The target was a DUF4878 domain-containing protein from Psychrobacter, possibly just one domain of it.

Target sequence: MTLFLLFILFFVTYSKAPPDSVIEQLIAAQYKEGNKIMQAAKTNASNNKNDKMAQDISSLMERMMPTLERVENIDCNRVKGNRTYSCTADITQTMAGNSRTNKTIFNVYHAKGEWTLDN

Starting minibinder: SDDDDDSDGDPLKIFVLGTKLGKAILKFSKIMKSGDDDVDELKAILKEVKAIRKEMKAMNNPQLKEALKLIPRIIKKMEKEIADLE

Computed backbone of the complex, before any changes:
Amino acid sequence: MTLFLLFILFFVTYSKAPPDSVIEQLIAAQYKEGNKIMQAAKTNASNNKNDKMAQDISSLMERMMPTLERVENIDCNRVKGNRTYSCTADITQTMAGNSRTNKTIFNVYHAKGEWTLDN
Amino acid sequence: SDDDDDSDGDPLKIFVLGTKLGKAILKFSKIMKSGDDDVDELKAILKEVKAIRKEMKAMNNPQLKEALKLIPRIIKKMEKEIADLE
Repeated sequence: MTLFLLFILFFVTYSKAPPDSVIEQLIAAQYKEGNKIMQAAKTNASNNKNDKMAQDISSLMERMMPTLERVENIDCNRVKGNRTYSCTADITQTMAGNSRTNKTIFNVYHAKGEWTLDN
Repeated sequence: SDDDDDSDGDPLKIFVLGTKLGKAILKFSKIMKSGDDDVDELKAILKEVKAIRKEMKAMNNPQLKEALKLIPRIIKKMEKEIADLE
């Protein structure tokens, strides 16, 4: 029956891996959130202008804040039930003026209607 | 080769540690600015900063070289600030 075939197709599509664009967005969002925190620590330190501790904090935060350049070659495979995927991606970032690309392994899982990066 | 065993090019781990460090520094600064004499929480934050430094050192990542020069100086100053409150 035609309706039964539609249900089968629906179940198959529901078990798909997260799209590459979702993985890119999750990684970018993590960088944005972390850089916001490190920038706040840097800004807070700069408000104490003649304090050597504040200068060291500002320098430390600047050196720890990376720029995410690109995320490539994303490959996600199901590992635990229908909701967890083990992913690899080539992440290129610039930190302290040095750009490096590294193959990175991470998990993503689907919960409460959204994908979440597990690190 | 031994230098090539600097294999932990895990940008996400480096980034997570930087974020934790930023949070710890902000909390320390907030307590110091508030004028509250919460020495126990300041000591807990310092312990966290020391733990983060240990993790960063264990990564053996050359991108962290300059950061690892700064953290001990910050730790020493945090210790002085706490001692002045005691």

All structures and binding outcomes here were predicted, and none has experimental support.

The first round made the substitution I74V in the binder's third helix, where Ile74 lay against the target's Asp56, Ile57 and Leu60. From what the model said, it likely had no effect on binding, and the starting sequence remained the best design so far. Valine reached the same residues, so a hydrophobic side chain one carbon shorter was apparently enough.

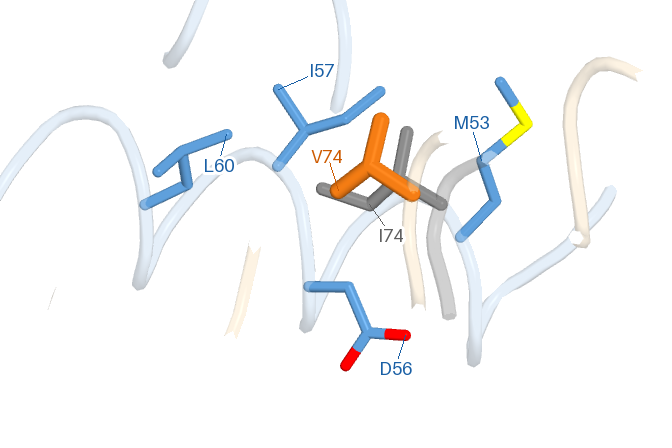
I74V beside Met53, Asp56, Ile57 and Leu60, with the old side chain in gray, the new one in orange and the target's residues in blue. Throughout, dashed lines are the polar contacts of just the one model drawn; the discussion ignores those that don't recur across predictions.

Next came E66D, earlier in the same helix, where Glu66 rested on the target's Arg63. This variant was predicted to bind about as tightly as the starting design and was set aside. Aspartate kept the contact and formed a salt bridge with the arginine. Ion pairs near solvent often gain little over the hydration they replace, which may have been the case here.

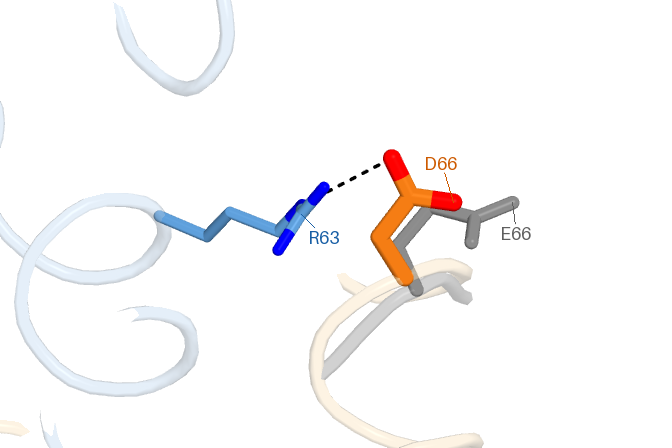
E66D with the target's Arg63.

The third round returned to Ile74 and its contacts with the target's Asp56, Ile57 and Leu60, this time with I74E. Recognition of the target was predicted to deteriorate sharply, and isoleucine stayed. Glutamate held on to Ile57 alone. Since valine had been tolerated, the likely trouble was the charge: a carboxylate is costly to bury against leucine and isoleucine, and the target's Asp56 would repel it.

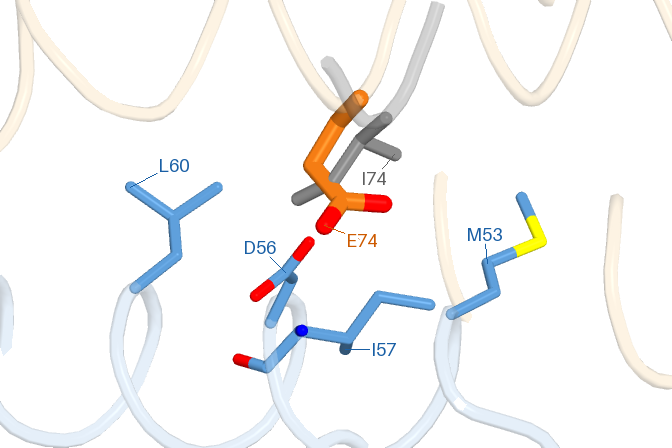
I74E with the target's Met53, Asp56, Ile57 and Leu60.

Q63F replaced a third-helix glutamine that leaned on the target's Met95 and Arg100 and hydrogen-bonded to the backbone of Asn98. The model suggested no real effect on binding, and the substitution was dropped. Phenylalanine still met Met95 and Arg100 but could not make the hydrogen bond. Either that bond was worth little or the ring's broader surface made up for it.

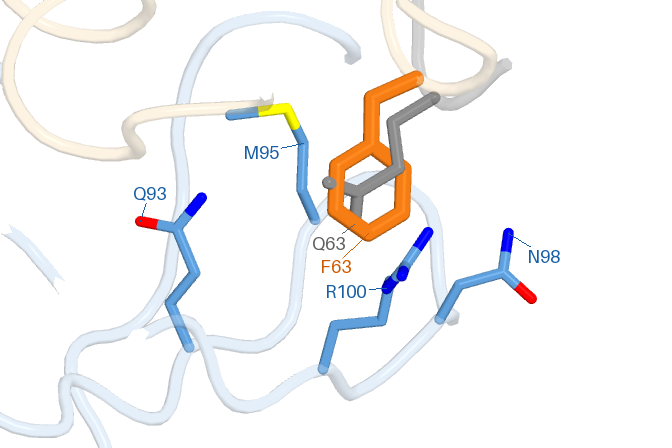
Q63F with the target's Gln93, Met95, Asn98 and Arg100.

In the binder's first helix, P11V altered a proline that sat on the target's strands, against Ile91, Gln93, Asn102 and Thr104. The variant was expected to bind about as tightly as the starting design, so proline was retained. Valine kept these contacts except for Thr104, while the binder's Leu12 slipped off the target's Phe106. Compact nonpolar bulk seemed to matter more than the proline ring itself.

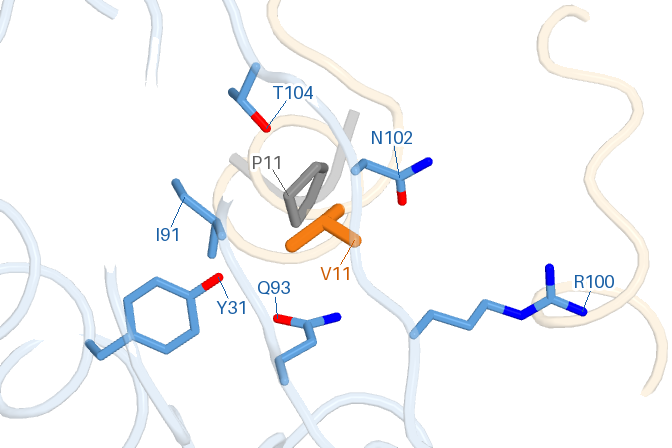
P11V with the target's Tyr31, Ile91, Gln93, Arg100, Asn102 and Thr104.

Q63H then revisited the glutamine that touched the target's Met95 and Arg100 and bonded to the Asn98 backbone. Predicted recognition continued essentially unaltered, and glutamine stayed. Histidine lay against Asn98 and Arg100 and hydrogen-bonded to the latter, giving up Met95. Together with the phenylalanine result, this suggested a position with several equivalent ways of meeting the target.

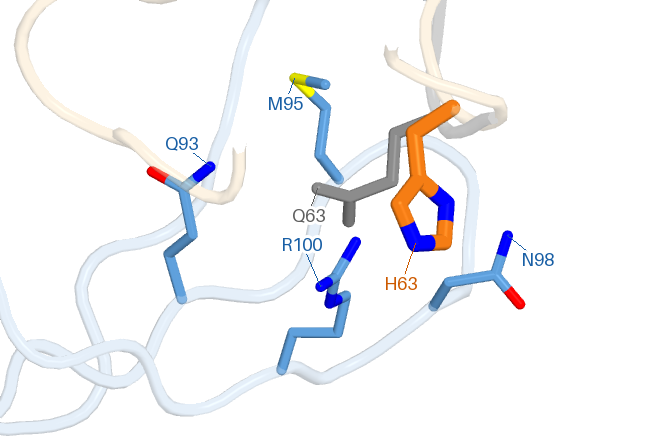
Q63H with the target's Gln93, Met95, Asn98 and Arg100.

Toward the far end of the third helix, M78L changed a methionine that touched the target's Met53. By the model's account it likely left binding unchanged, and it was not carried forward. Leucine made no lasting contact with the target. Among other small shifts, the binder's Ile25 picked up the target's Met61, and the binder's Arg73 came close to the similarly charged Lys52 of the target. The methionine contact looked dispensable.

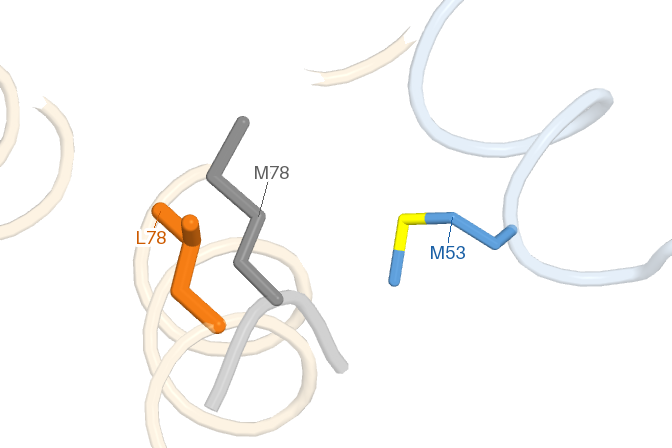
M78L with the target's Met53.

The eighth round made L70N in the middle of that helix, where Leu70 covered the target's Asp56, Ser59 and Leu60. This variant was predicted to bind less tightly than the starting design and was discarded. Asparagine reached only Leu60. A shorter, polar side chain presumably covered less of the target helix and gained no hydrogen bond to pay for shedding its water.

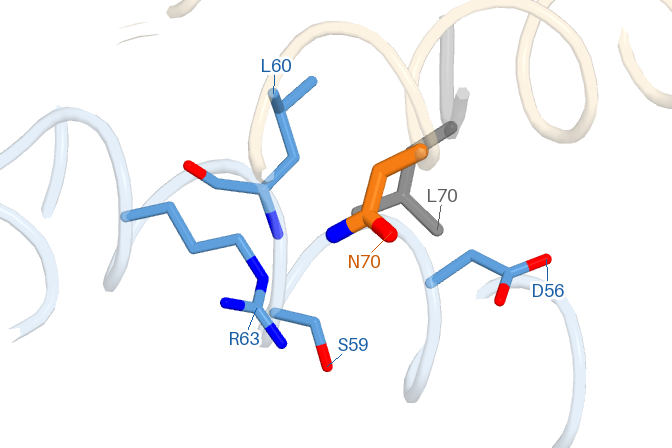
L70N with the target's Asp56, Ser59, Leu60 and Arg63.

F28Y added a hydroxyl to a first-helix phenylalanine that only grazed the target's Met53. With this substitution, recognition was expected to stay as it was, and the starting design stood. Tyrosine settled more fully against Met53, but the hydroxyl formed no bond with the target, and the closer fit evidently counted for little.

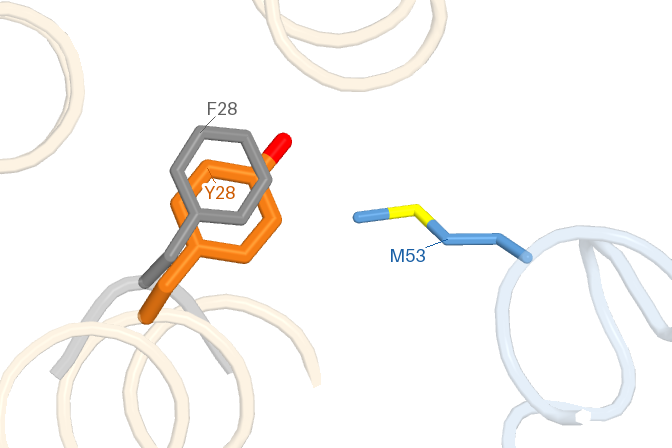
F28Y with the target's Met53.

With E66I, the binder's glutamate resting on the target's Arg63 gave way to a branched hydrophobic residue. The model indicated that binding was likely unaffected, and glutamate was kept. Isoleucine also lay against the arginine, so the contact did not seem to need a negative charge.

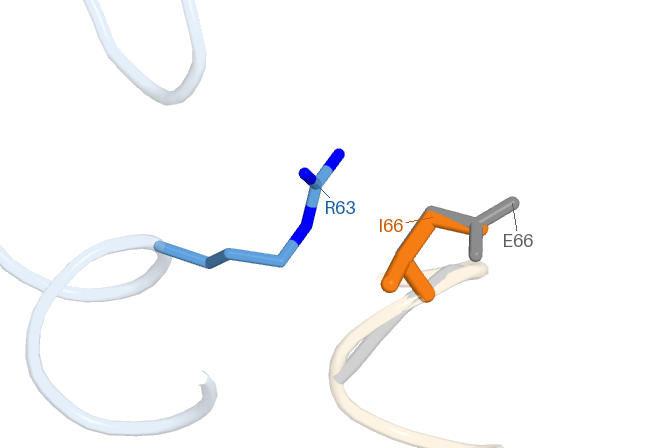
E66I with the target's Arg63.

Next door, A67M lengthened an alanine that just brushed the target's Leu60, Arg63 and Met64. The variant's computed binding was about as tight as the starting design's, and it was not adopted. Methionine engaged all of those residues and reached the target's Met95, but the binder's Leu64 lost its contact with the target's Met64. One side chain may simply have taken over surface from another.

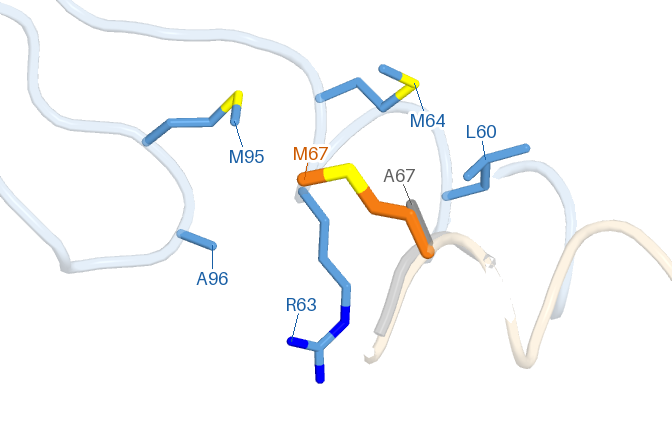
A67M with the target's Leu60, Arg63, Met64, Met95 and Ala96.

The twelfth round made K77H in the third helix. Lys77 had lain along the target's Lys52 and Met53, hydrogen-bonded to the Lys52 backbone and formed a salt bridge with Asp56. Recognition was predicted to improve, and this became the best design so far. Histidine stayed against Lys52 and Met53, lost the backbone bond and exchanged the salt bridge for a hydrogen bond to Asp56. Elsewhere in the binder, Arg73 settled onto the target's Asp56, Lys33 met Asn47, and Ser29 switched its hydrogen bond from Asn44 to Asn48. A stiffer, largely neutral ring may have suited a spot beside a target lysine, with the binder's Arg73 already there to complement the aspartate.

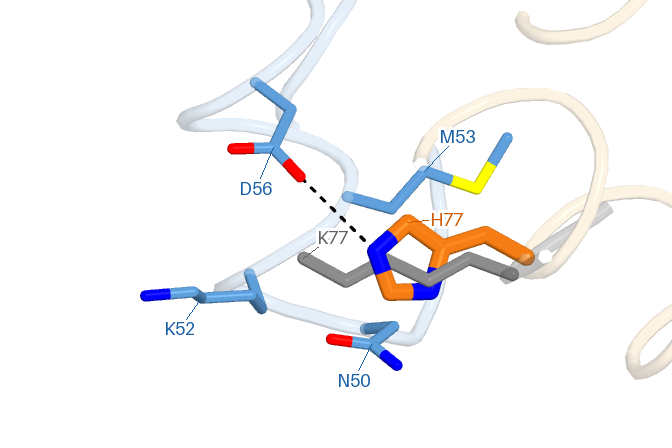
K77H with the target's Asn50, Lys52, Met53 and Asp56.

F28Y was then tried on the K77H design, in which Phe28 already rested on the target's Met53. From what the model said, it likely made no difference to binding, and phenylalanine stayed. Tyrosine kept the Met53 contact. The binder's Leu12 and Leu70 gained the target's Tyr31 and Asp56, respectively, while its His77 lost both the Lys52 contact and the hydrogen bond to Asp56. That bond alone therefore seemed unlikely to explain the histidine's advantage.

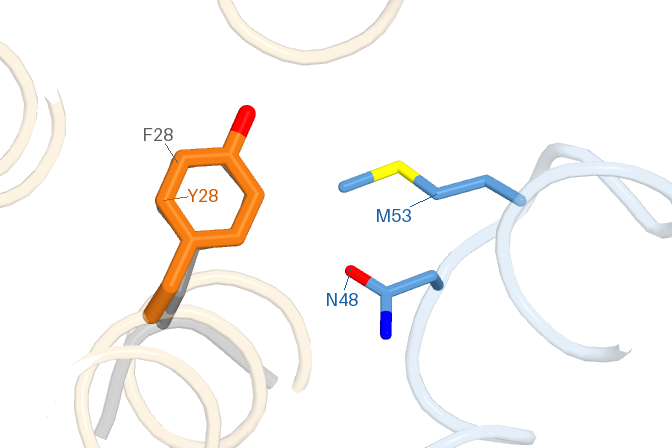
F28Y with the target's Asn48 and Met53.

F15M changed a first-helix phenylalanine that spread across the target's Gln30, Tyr31, Gly34, Asn35, Met38 and Pro66. The variant was predicted to bind more tightly than the K77H design and took its place, carrying both substitutions forward. Methionine kept Tyr31, Gly34, Met38 and Pro66 and let go of the polar Gln30 and Asn35. In the binder, Gln63 regained its bond to the target's Asn98 backbone and His77 closed in on Asp56, while Ser29 and Lys33 lost the target's Asn48 and Asn47. A slimmer, flexible side chain perhaps fitted the hollow at Gly34 more comfortably, though the contacts alone did not establish why.

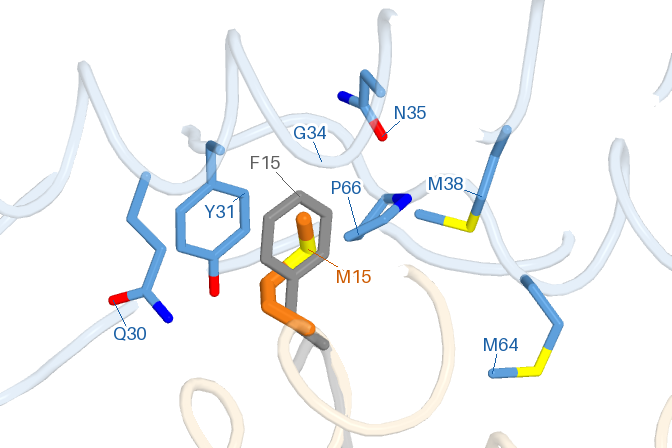
F15M with the target's Gln30, Tyr31, Gly34, Asn35, Met38, Met64 and Pro66.

D6I fell in the binder's acidic N-terminal loop, where Asp6 had no persistent contact with the target. Modelled recognition went on much as before, and the substitution was left behind. Isoleucine only skimmed the target's Lys103, and the binder's Ile74 lost its contact with the target's Leu60. A lone hydrophobic residue on a probably mobile tail had little to settle into.

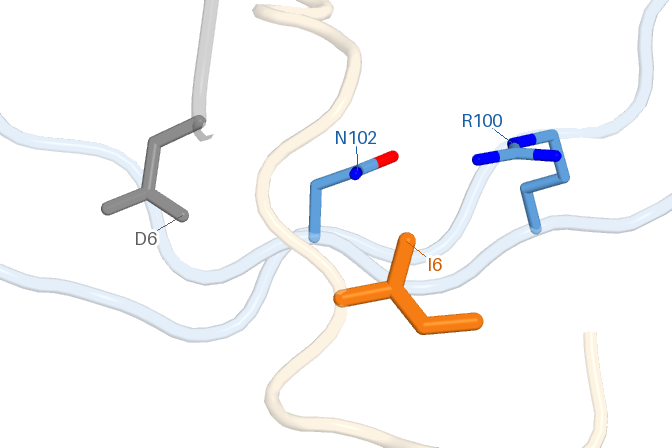
D6I, with the old binder laid onto the new pose, and the target's Arg100 and Asn102.

S29G removed the side chain of a first-helix serine that by now only brushed the target's Asn44. The model pointed to no effect on binding, and serine was retained. Glycine made no stable contact with the target, suggesting that the serine's shifting hydrogen bonds had contributed little.

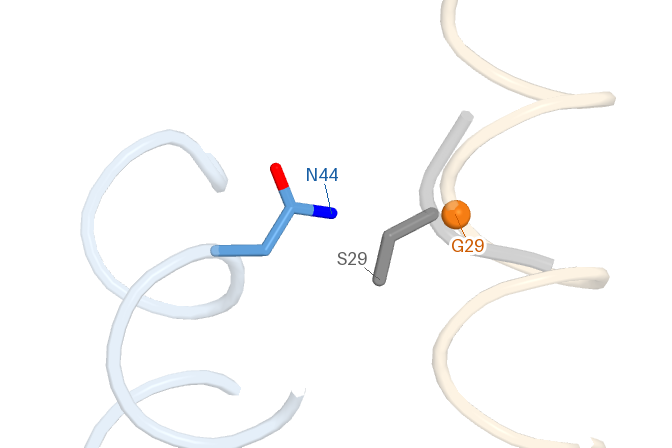
S29G with the target's Asn44.

E66R reversed the charge of the binder's glutamate lying against the target's Arg63. This variant was expected to bind about as tightly as the best design so far and was not kept. The new arginine still lay alongside Arg63, although the binder's Asn61 lost a hydrogen bond to the target's Arg100. With acidic, hydrophobic and basic residues all tolerated, position 66 was probably exposed enough for charge to matter little.

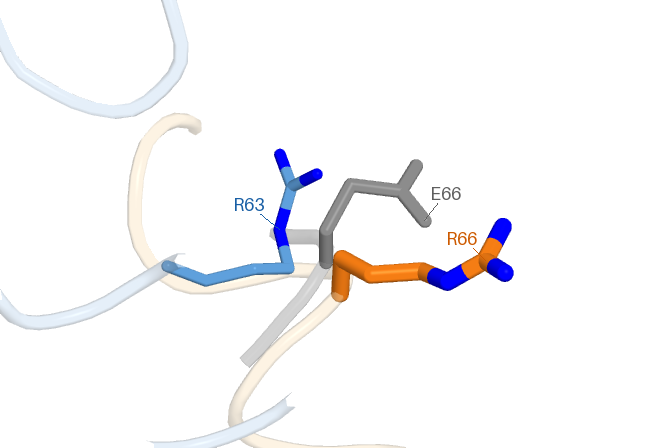
E66R with the target's Arg63.

G9N added a side chain in the binder's N-terminal loop, where Gly9 passed lightly over the target's Asn102, Lys103 and Thr104. Recognition was predicted to remain the same, and glycine stayed. Asparagine hydrogen-bonded to the target's Arg100 and lay against Asn102, and the binder's Asp10 gained a hydrogen bond to the target's Thr104. These polar contacts at the rim may merely have replaced bonds to water.

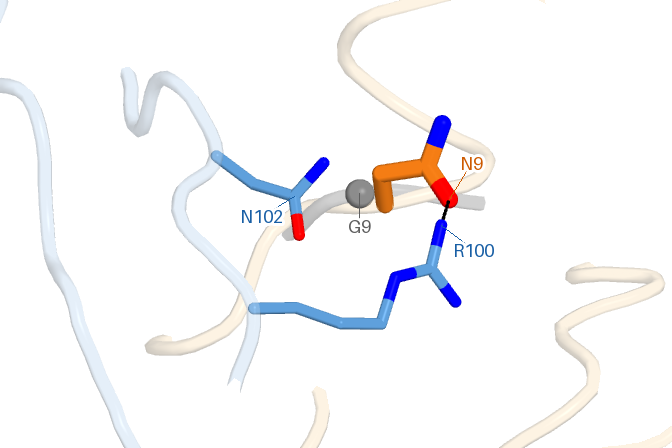
G9N with the target's Arg100 and Asn102.

The best design overall carried K77H and F15M. Its predicted binding was far better than that of the starting design, and its interface was modelled with confidence.

Final sequence: SDDDDDSDGDPLKIMVLGTKLGKAILKFSKIMKSGDDDVDELKAILKEVKAIRKEMKAMNNPQLKEALKLIPRIIKHMEKEIADLE

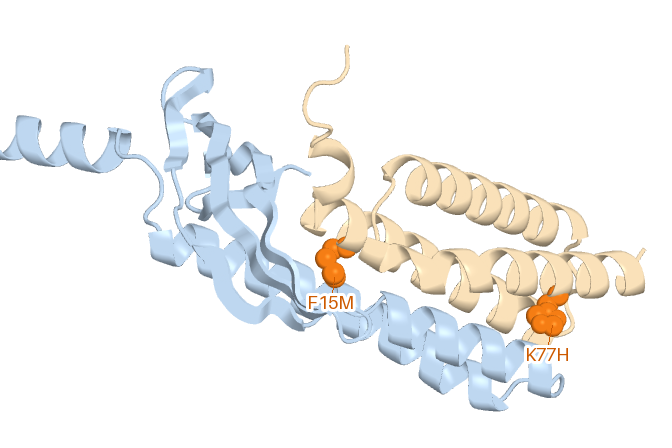
The whole final complex, with the target in pale blue, the binder in pale orange and the side chains that differ from the start as orange spheres.

What the predictions favored against this target was a largely hydrophobic face built from the binder's first and third helices. The clearest requirements were at binder positions 70 and 74, over the target's Asp56 to Leu60: leucine at 70, and isoleucine or valine at 74. Methionine was preferred to phenylalanine at 15, against the target's Tyr31, Gly34, Met38 and Pro66. Histidine was preferred to lysine at 77, beside the target's Lys52, Met53 and Asp56. A compact nonpolar residue served at 11, over the target's strands. The binder's Leu12, Leu21, Ile25, Leu26, Leu64 and Ile71 added hydrophobic contacts, and its Arg73 paired with the target's Asp56, though these positions were never varied.

Binder positions 63 and 66 accepted quite different side chains, and the substitutions at 6, 9, 28, 29, 67 and 78 were neutral in the model, even when they added contacts. What the predictions argued against was polarity in the hydrophobic stretch of the third helix, whether an asparagine at 70 or, most of all, an acidic residue at 74 facing the target's Asp56.